# A nanobody against a Bradyrhizobium RelE/ParE family toxin

One arginine stood out on the target, a type II toxin-antitoxin system RelE/ParE family toxin from Bradyrhizobium. Projecting from a largely helical site, it met CDR1, CDR2 and the framework of the starting nanobody at once. All structures and binding effects described here were computed, and none was measured in a laboratory.

Target sequence: MGQARAVKVRYTKRALAQIDQVLTYIEARSPQGAGHMRDRIVALIELLETYPHAGRTTTRAYVRRLLVNPHPYLIDYRVTETEIVIMRFRHAARRPPRAR

Starting nanobody: EVQLVESGGGVVQPGRSLRLSCAASGFSLRISVLSWVRQAPGKGLEWIGDITWGKTIDYNPSLKSLVTISRDDSTNTLYLQMNSLRAEDTAIYYCAKITFYYGIPSRLWGKGTLVTVSS

Folding the sequences together gives this model.
């Protein structure tokens, strides 16, 4: 007899910091815009709970990518049997500061 | 100017319920990561749960059946509902905003509110 399985959403420290930075930046310029971006991020995370493989595959094993339409942000995430791990949230055109 | 102020603590009988509030000012709860934490007399800090900017809430597994975290973005207030209170739930309860400074997490703490469960 098994319990009902639930896919748990978890965030890496990096992803939390990246989302916090973007939302804080937008809030300073447009509180309503920050609210809309937050709502869009939440809607996409909820989509992943239902359709964990909705994102496109990437070159890294088990890592998938969603575009945050109509915004130029990307969500990178990993899917396991028990959880979805939000790994990164970044601007689609941005390069890392240390050109790695 | 960034502040968190807890309220709703007091003396309560075992078995009763209590709702704590955390009023935030100087920032928006709807885009923040927030926590409830408690400290019983003579004990270390015990994490109760986190709420992200979405509806995802992560609870301490040992407390999950007894507590509910929620927030009201329109009043910028975070809540902790506690049910079936026991003497061991006596503690100072804190809310905290998790911030990220150069990717390093830190917390902005409220002053705390005392809950005493007394038979």
């Amino acid at each position: 007899m098994g319990q009902a399985r639930a896919v748990k959403v978890r965030y890496t420290k990096r992803a939390l910091a990246q989302i916090d930075q973007v939302l804080t930046y937008i809030e300073a310029r447009s509180p309503q815009g920050a609210g809309h971006m937050r709502d869009r991020i939440v809607a996409l995370i909820e989509l992943l709970e239902t359709y964990p493989h909705a994102g496109r595959t990437t070159t890294r094993a088990y890592v998938r990518r969603l575009l945050v339409n109509p915004h130029p942000y990307l969500i990178d995430y990993r899917v396991t049997e028990t959880e979805i791990v939000i790994m990164r949230f970044r601007h689609a055109a941005r390069r890392p500061p240390r050109a790695r | 100017e960034v502040q968190l102020v807890e309220s709703g603590g007091g003396v309560v009988q075992p078995g009763r319920s209590l709702r704590l509030s955390c009023a935030a000012s100087g920032f928006s709860l709807r885009i923040s990561v927030l926590s409830w934490v408690r400290q019983a007399p003579g004990k270390g800090l015990e994490w109760i749960g986190d709420i992200t900017w979405g509806k995802t809430i992560d609870y301490n597994p040992s407390l999950k059946s007894l507590v509910t975290i929620s927030r009201d973005d329109s009043t910028n207030t975070l809540y902790l509902q506690m049910n079936s209170l026991r003497a061991e739930d006596t503690a100072i309860y804190y809310c905290a905003k998790i911030t990220f400074y150069y990717g390093i997490p830190s917390r902005l703490w409220g002053k705390g509110t005392l809950v005493t469960v007394s038979s």

Residues are numbered sequentially along each chain, which makes that arginine R38. Near it, the target presented a nonpolar patch of Y11, L16, I19 and L23, bordered by charged residues. Each round made one substitution in the current lead, the best nanobody so far.

## CDR1 and CDR2 around the nonpolar patch

In round 1, I31→D gave a predicted interface far worse than that of the starting design. In CDR1, I31 had rested against target L23 and E27, whereas the variant could not be placed reliably. Aspartate probably both removed nonpolar contact and brought a negative charge toward the glutamate.

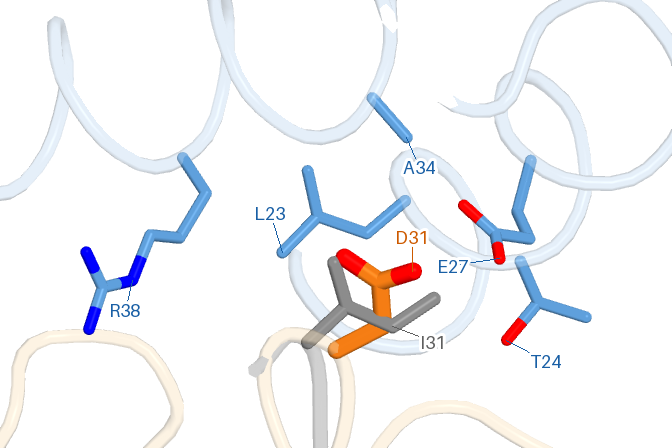
I31→D is laid onto the earlier pose near target L23, E27 and R38, with the old side chain gray, the new one orange and target residues blue. Only one of the repeated predictions is pictured each time, with dashes for its possible hydrogen bonds; the text follows the consensus of the predictions, so the two can differ.

Following W53→D in round 2, the target was expected to be bound far less well than by the current lead. W53 of CDR2 had spanned target Y11, L16, I19 and L23 while its backbone hydrogen-bonded to R38. No dependable pose remained, plausibly because a small carboxylate could not cover so broad a nonpolar surface.

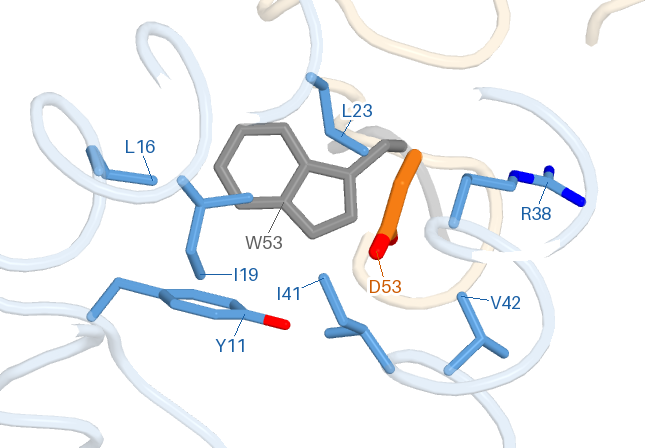
W53→D is overlaid on the earlier pose among target Y11, L16, I19 and L23.

The nanobody bearing T52→N, in round 3, was predicted to hold the target less well than the current lead. T52 of CDR2 had lain against target Y11, and the variant's position was uncertain. The amide may have suited the aromatic ring less than threonine's methyl-bearing branch did.

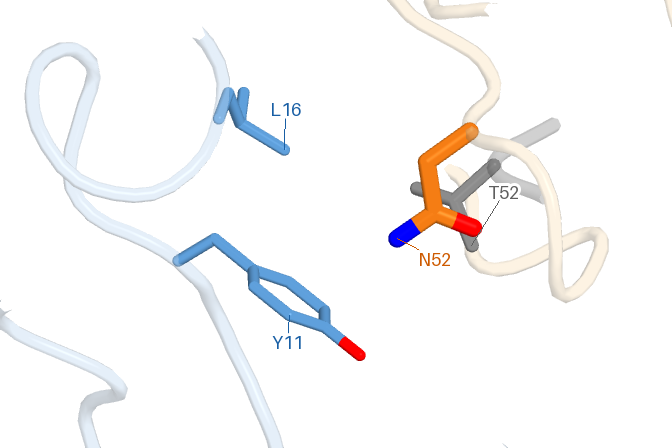
T52→N is shown beside target Y11 and L16.

With G54→D in round 4, modelled binding suffered greatly. This CDR2 glycine had only grazed target R38 and V42, yet its replacement left no convincing pose. Those light contacts did not explain the loss, although the loop may have needed glycine's small size or backbone freedom.

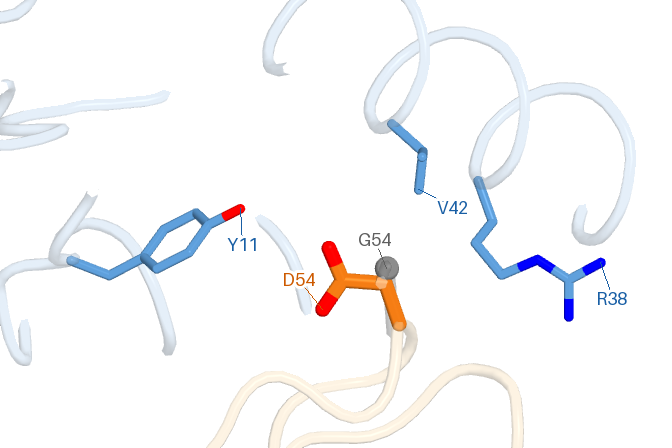
G54→D appears with target Y11, R38 and V42.

## The strand edge and the neighboring helices

Round 5 tested D58→I, and predicted binding deteriorated sharply. D58 of CDR2 had formed a salt bridge with K8 on a target strand. Isoleucine could not pair with that charge, which may be why the variant found no clear placement.

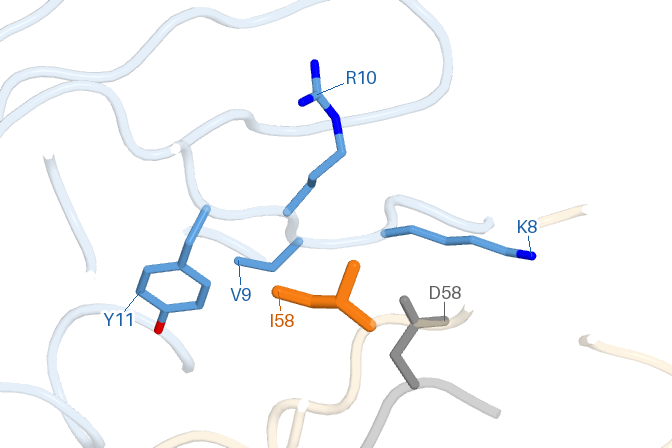
D58→I is drawn beside target K8, V9, R10 and Y11.

For W53→F in round 6, the computed interface was worse than that of the current lead. Tryptophan's fit across the target's nonpolar patch gave way to an uncertain pose. The penalty was milder than with aspartate, suggesting that a smaller aromatic ring could do part of the indole's job.

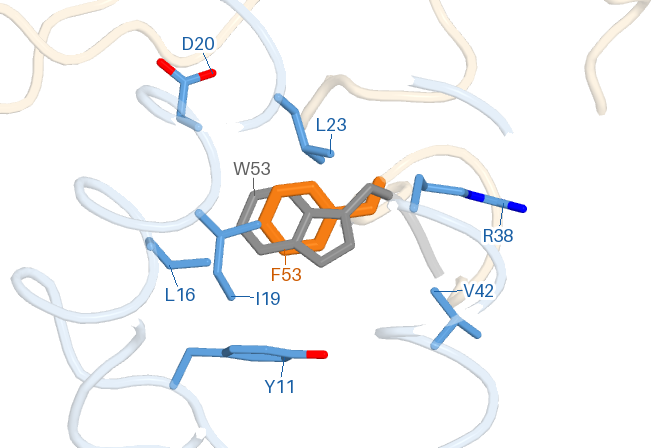
W53→F is shown among target Y11, L16, I19 and L23.

After S28→R in round 7, the target was expected to be bound about as well as before. Serine and arginine alike only brushed target E27 from CDR1. The added positive charge formed no salt bridge, and the current lead kept its serine.

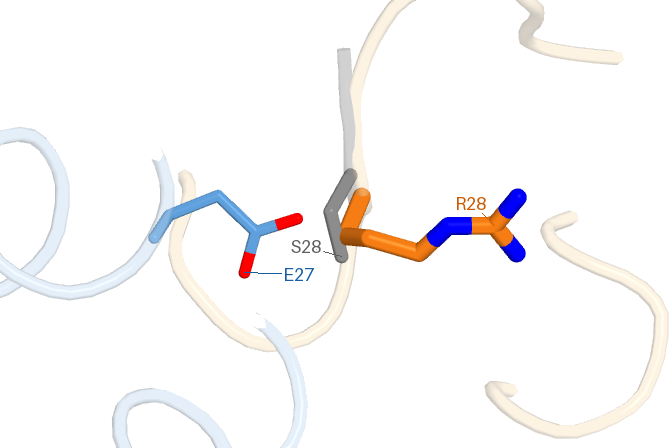
S28→R appears next to target E27.

The round 8 nanobody, carrying I31→N, was predicted to grip the target far less well than the current lead. Isoleucine had touched target L23 and E27, but asparagine yielded no trustworthy pose. Since a neutral replacement also fared badly, lost nonpolar packing explained both results at this position better than charge repulsion alone.

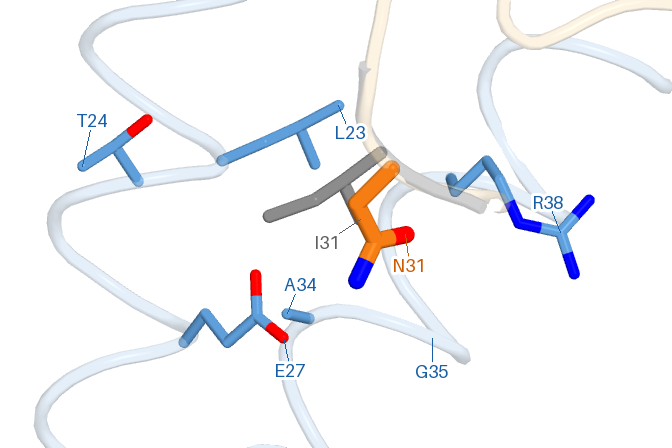
I31→N is drawn with target L23, E27, A34 and R38.

With D58→F in round 9, computed binding fell steeply. An aromatic ring replaced the carboxylate that had paired with target K8, and the complex became uncertain. Two differently shaped nonpolar residues had now fared alike, pointing to a preference for charge or polarity here.

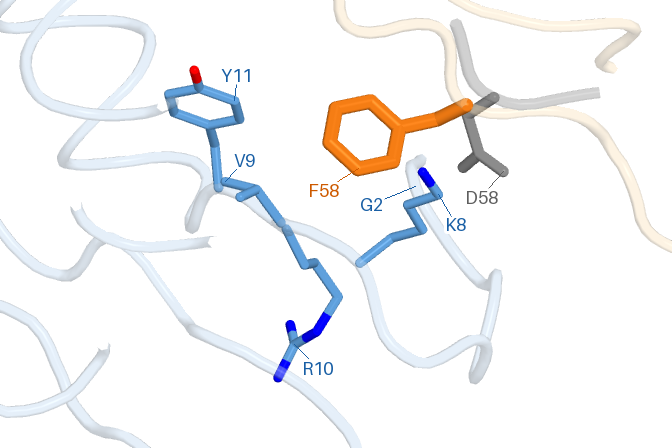
D58→F is shown near target K8, V9, R10 and Y11.

Round 10 introduced W53→S, and modelled binding dropped far below that of the current lead. Serine offered little to replace the indole's contacts with target Y11, L16, I19 and L23, and no reliable pose emerged. Losing the large ring appeared costly even without an added charge.

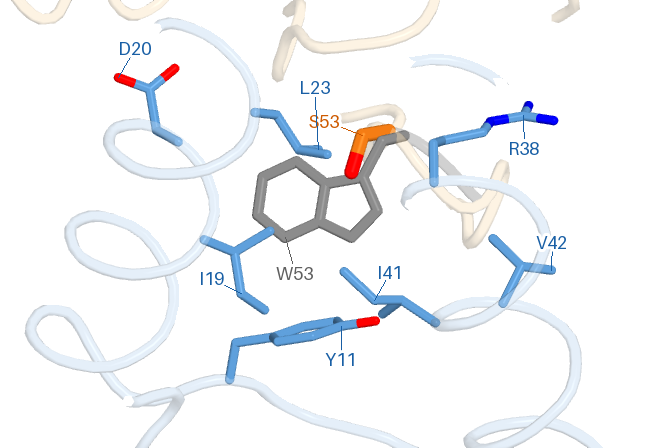
W53→S is superimposed on the earlier pose near target Y11, I19 and L23.

## CDR1 and CDR3 along the target's L16 helix

In round 11, V33→I gave a better predicted interface and became the current lead. Valine in CDR1 had scarcely reached target L16, whereas isoleucine, one carbon larger, packed against it and probably filled a gap. Nanobody R30 also gained a salt bridge with target D39 and a hydrogen bond to the backbone of G35, though it drew near the like charge of R38.

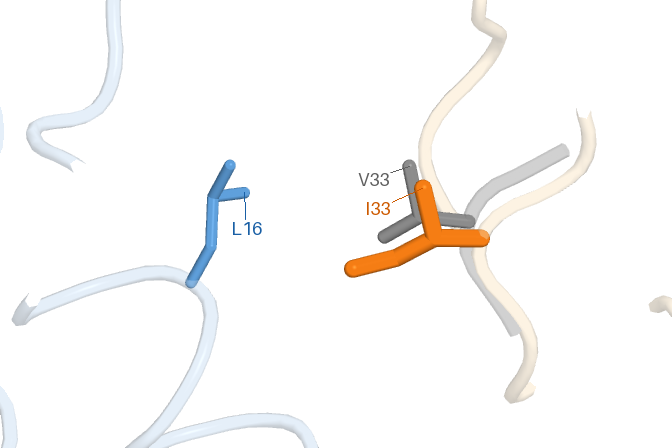
V33→I appears beside target L16.

Following G103→N in round 12, expected binding was about equal to that of the current lead. The CDR3 glycine had made no steady contact, while asparagine touched target A17 and hydrogen-bonded to Q21. Nanobody R30, however, lost its recent contacts and returned to the backbone of target P31. The changes may have cancelled, and the substitution was not kept.

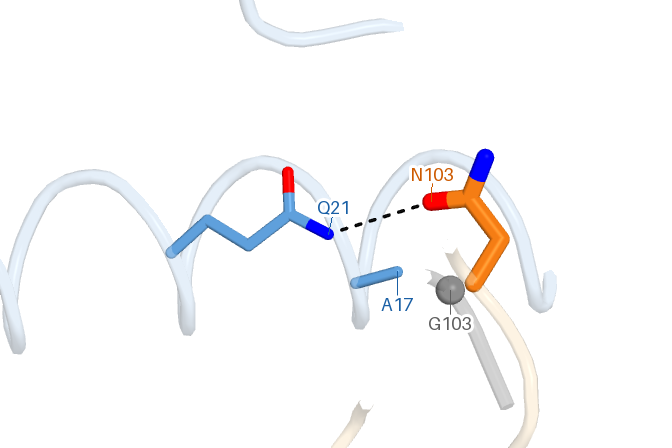
G103→N is drawn with target A17 and Q21.

The nanobody bearing F100→Y, in round 13, was predicted to hold the target better and became the current lead. In CDR3, tyrosine retained phenylalanine's contacts with target L16, A17 and D20, reached Q21, and hydrogen-bonded through its own backbone to D20. A ring with a polar tip seemed to suit this partly polar surface. Contacts shifted elsewhere too: nanobody I33 and W53 reached target D20, while framework D73 lost its salt bridge with target R38.

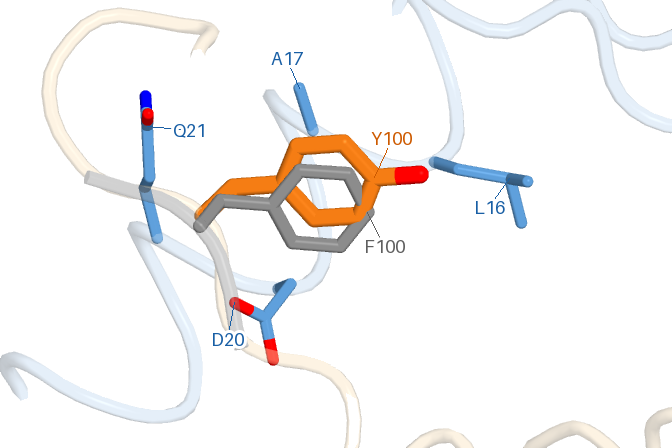
F100→Y is shown with target L16, A17, D20 and Q21.

## CDR2 against target Y11 and L16

With W53→Q in round 14, predicted binding suffered heavily. Tryptophan had by then lain against target D20 and R38 as well as the nonpolar patch, and the glutamine variant could not be positioned with confidence. A flexible polar chain was apparently no replacement for a broad, flat ring.

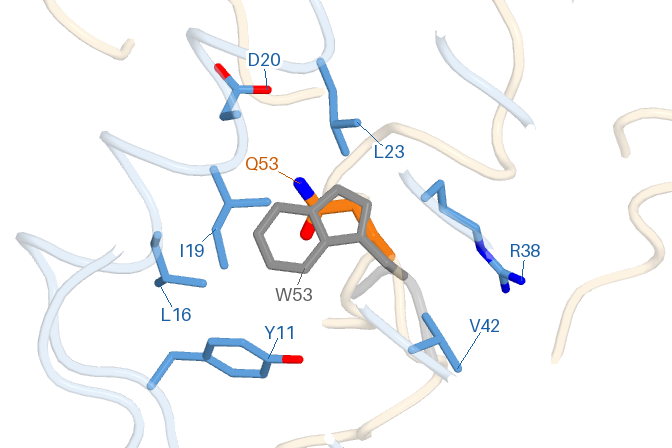
W53→Q is laid onto the earlier pose among target Y11, L16, I19, L23 and R38.

Round 15 tested T52→I, and modelled binding improved, making this variant the current lead. Threonine had been only skimming target Y11 and L16, whereas isoleucine settled against both. Together with the asparagine result, this suggested a preference for a branched nonpolar side chain. Nanobody K55 gained contact with target V42, and nanobody T56 a hydrogen bond to target Y11. In exchange, nanobody I33 and W53 lost their packing against target D20, and W53 its packing against target R38.

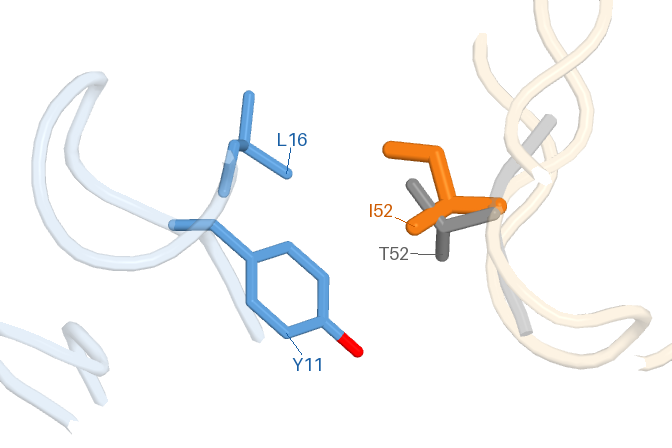
T52→I appears with target Y11 and L16.

## CDR3 around target Q21

For Y100→D in round 16, the computed interface was far worse than that of the current lead. Tyrosine had covered target L16, A17, D20 and Q21, but aspartate merely grazed A17. The backbones of nanobody Y102 and G103 also lost their hydrogen bonds to target Q21. The ring had probably steadied the loop, and target D20 may have repelled the new carboxylate.

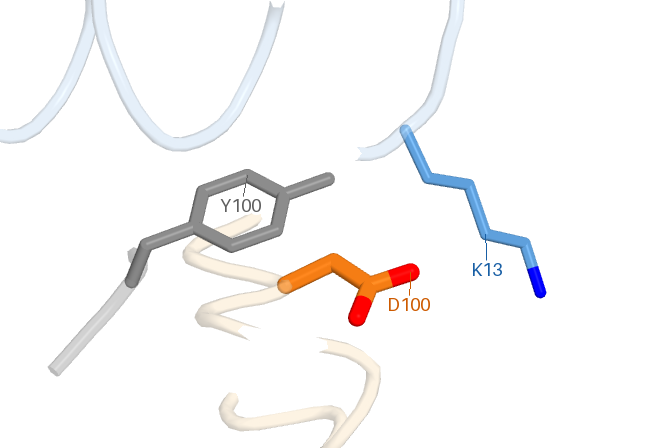
Y100→D is shown near target K13, with the earlier nanobody laid onto the new pose.

After Y101→N in round 17, the target was expected to be bound about as well as by the current lead, which stayed unchanged. Both residues made only glancing contact with target Q21, so this CDR3 side chain probably contributed little.

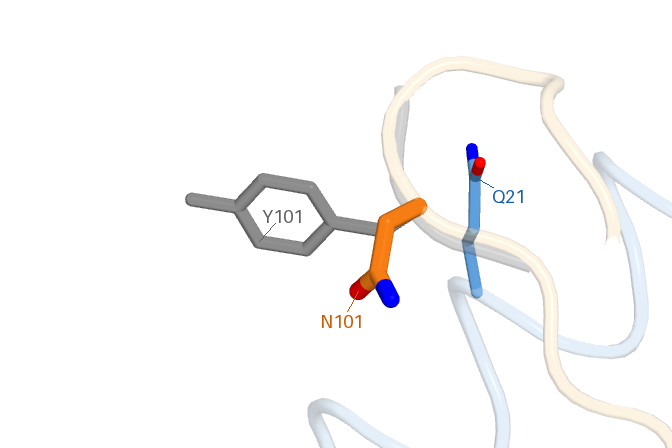
Y101→N is drawn beside target Q21.

## The whole interface

The best design carried V33→I + F100→Y + T52→I. Its predicted binding was far better than that of the starting nanobody, and its interface was modelled with confidence.

Final nanobody: EVQLVESGGGVVQPGRSLRLSCAASGFSLRISILSWVRQAPGKGLEWIGDIIWGKTIDYNPSLKSLVTISRDDSTNTLYLQMNSLRAEDTAIYYCAKITYYYGIPSRLWGKGTLVTVSS

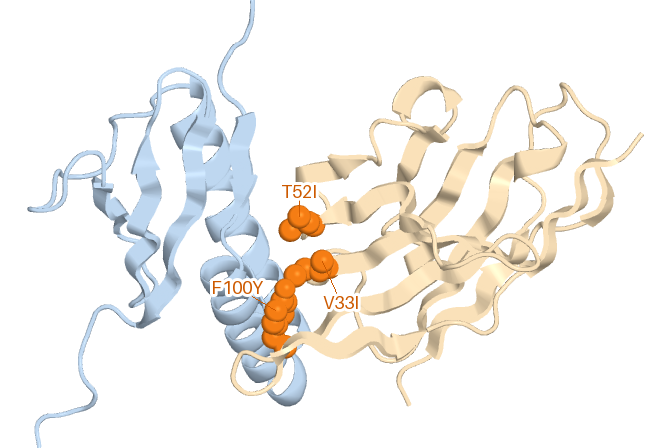
The final complex shows the target in pale blue and the nanobody in pale orange, with side chains that differ from the start as orange spheres.

Against this target, the predictions favored close nonpolar coverage of Y11, L16, I19 and L23. On the nanobody, that meant tryptophan at 53 and isoleucines at 31, 33 and 52, with tyrosine at 100 extending the contact along the helix to target Q21. Polar contacts ringed this core, including salt bridges from nanobody R30 to target D39 and from nanobody K55 to target E46 and E49.

The predictions also favored keeping nanobody G54 and D58, although the latter's salt bridge with target K8 was absent from the final model. They disfavored smaller side chains at 53, aspartate or asparagine at 31, asparagine at 52, aspartate at 54 or 100, and nonpolar residues at 58. Positions 28, 101 and 103 tolerated the substitutions tried, with no predicted gain.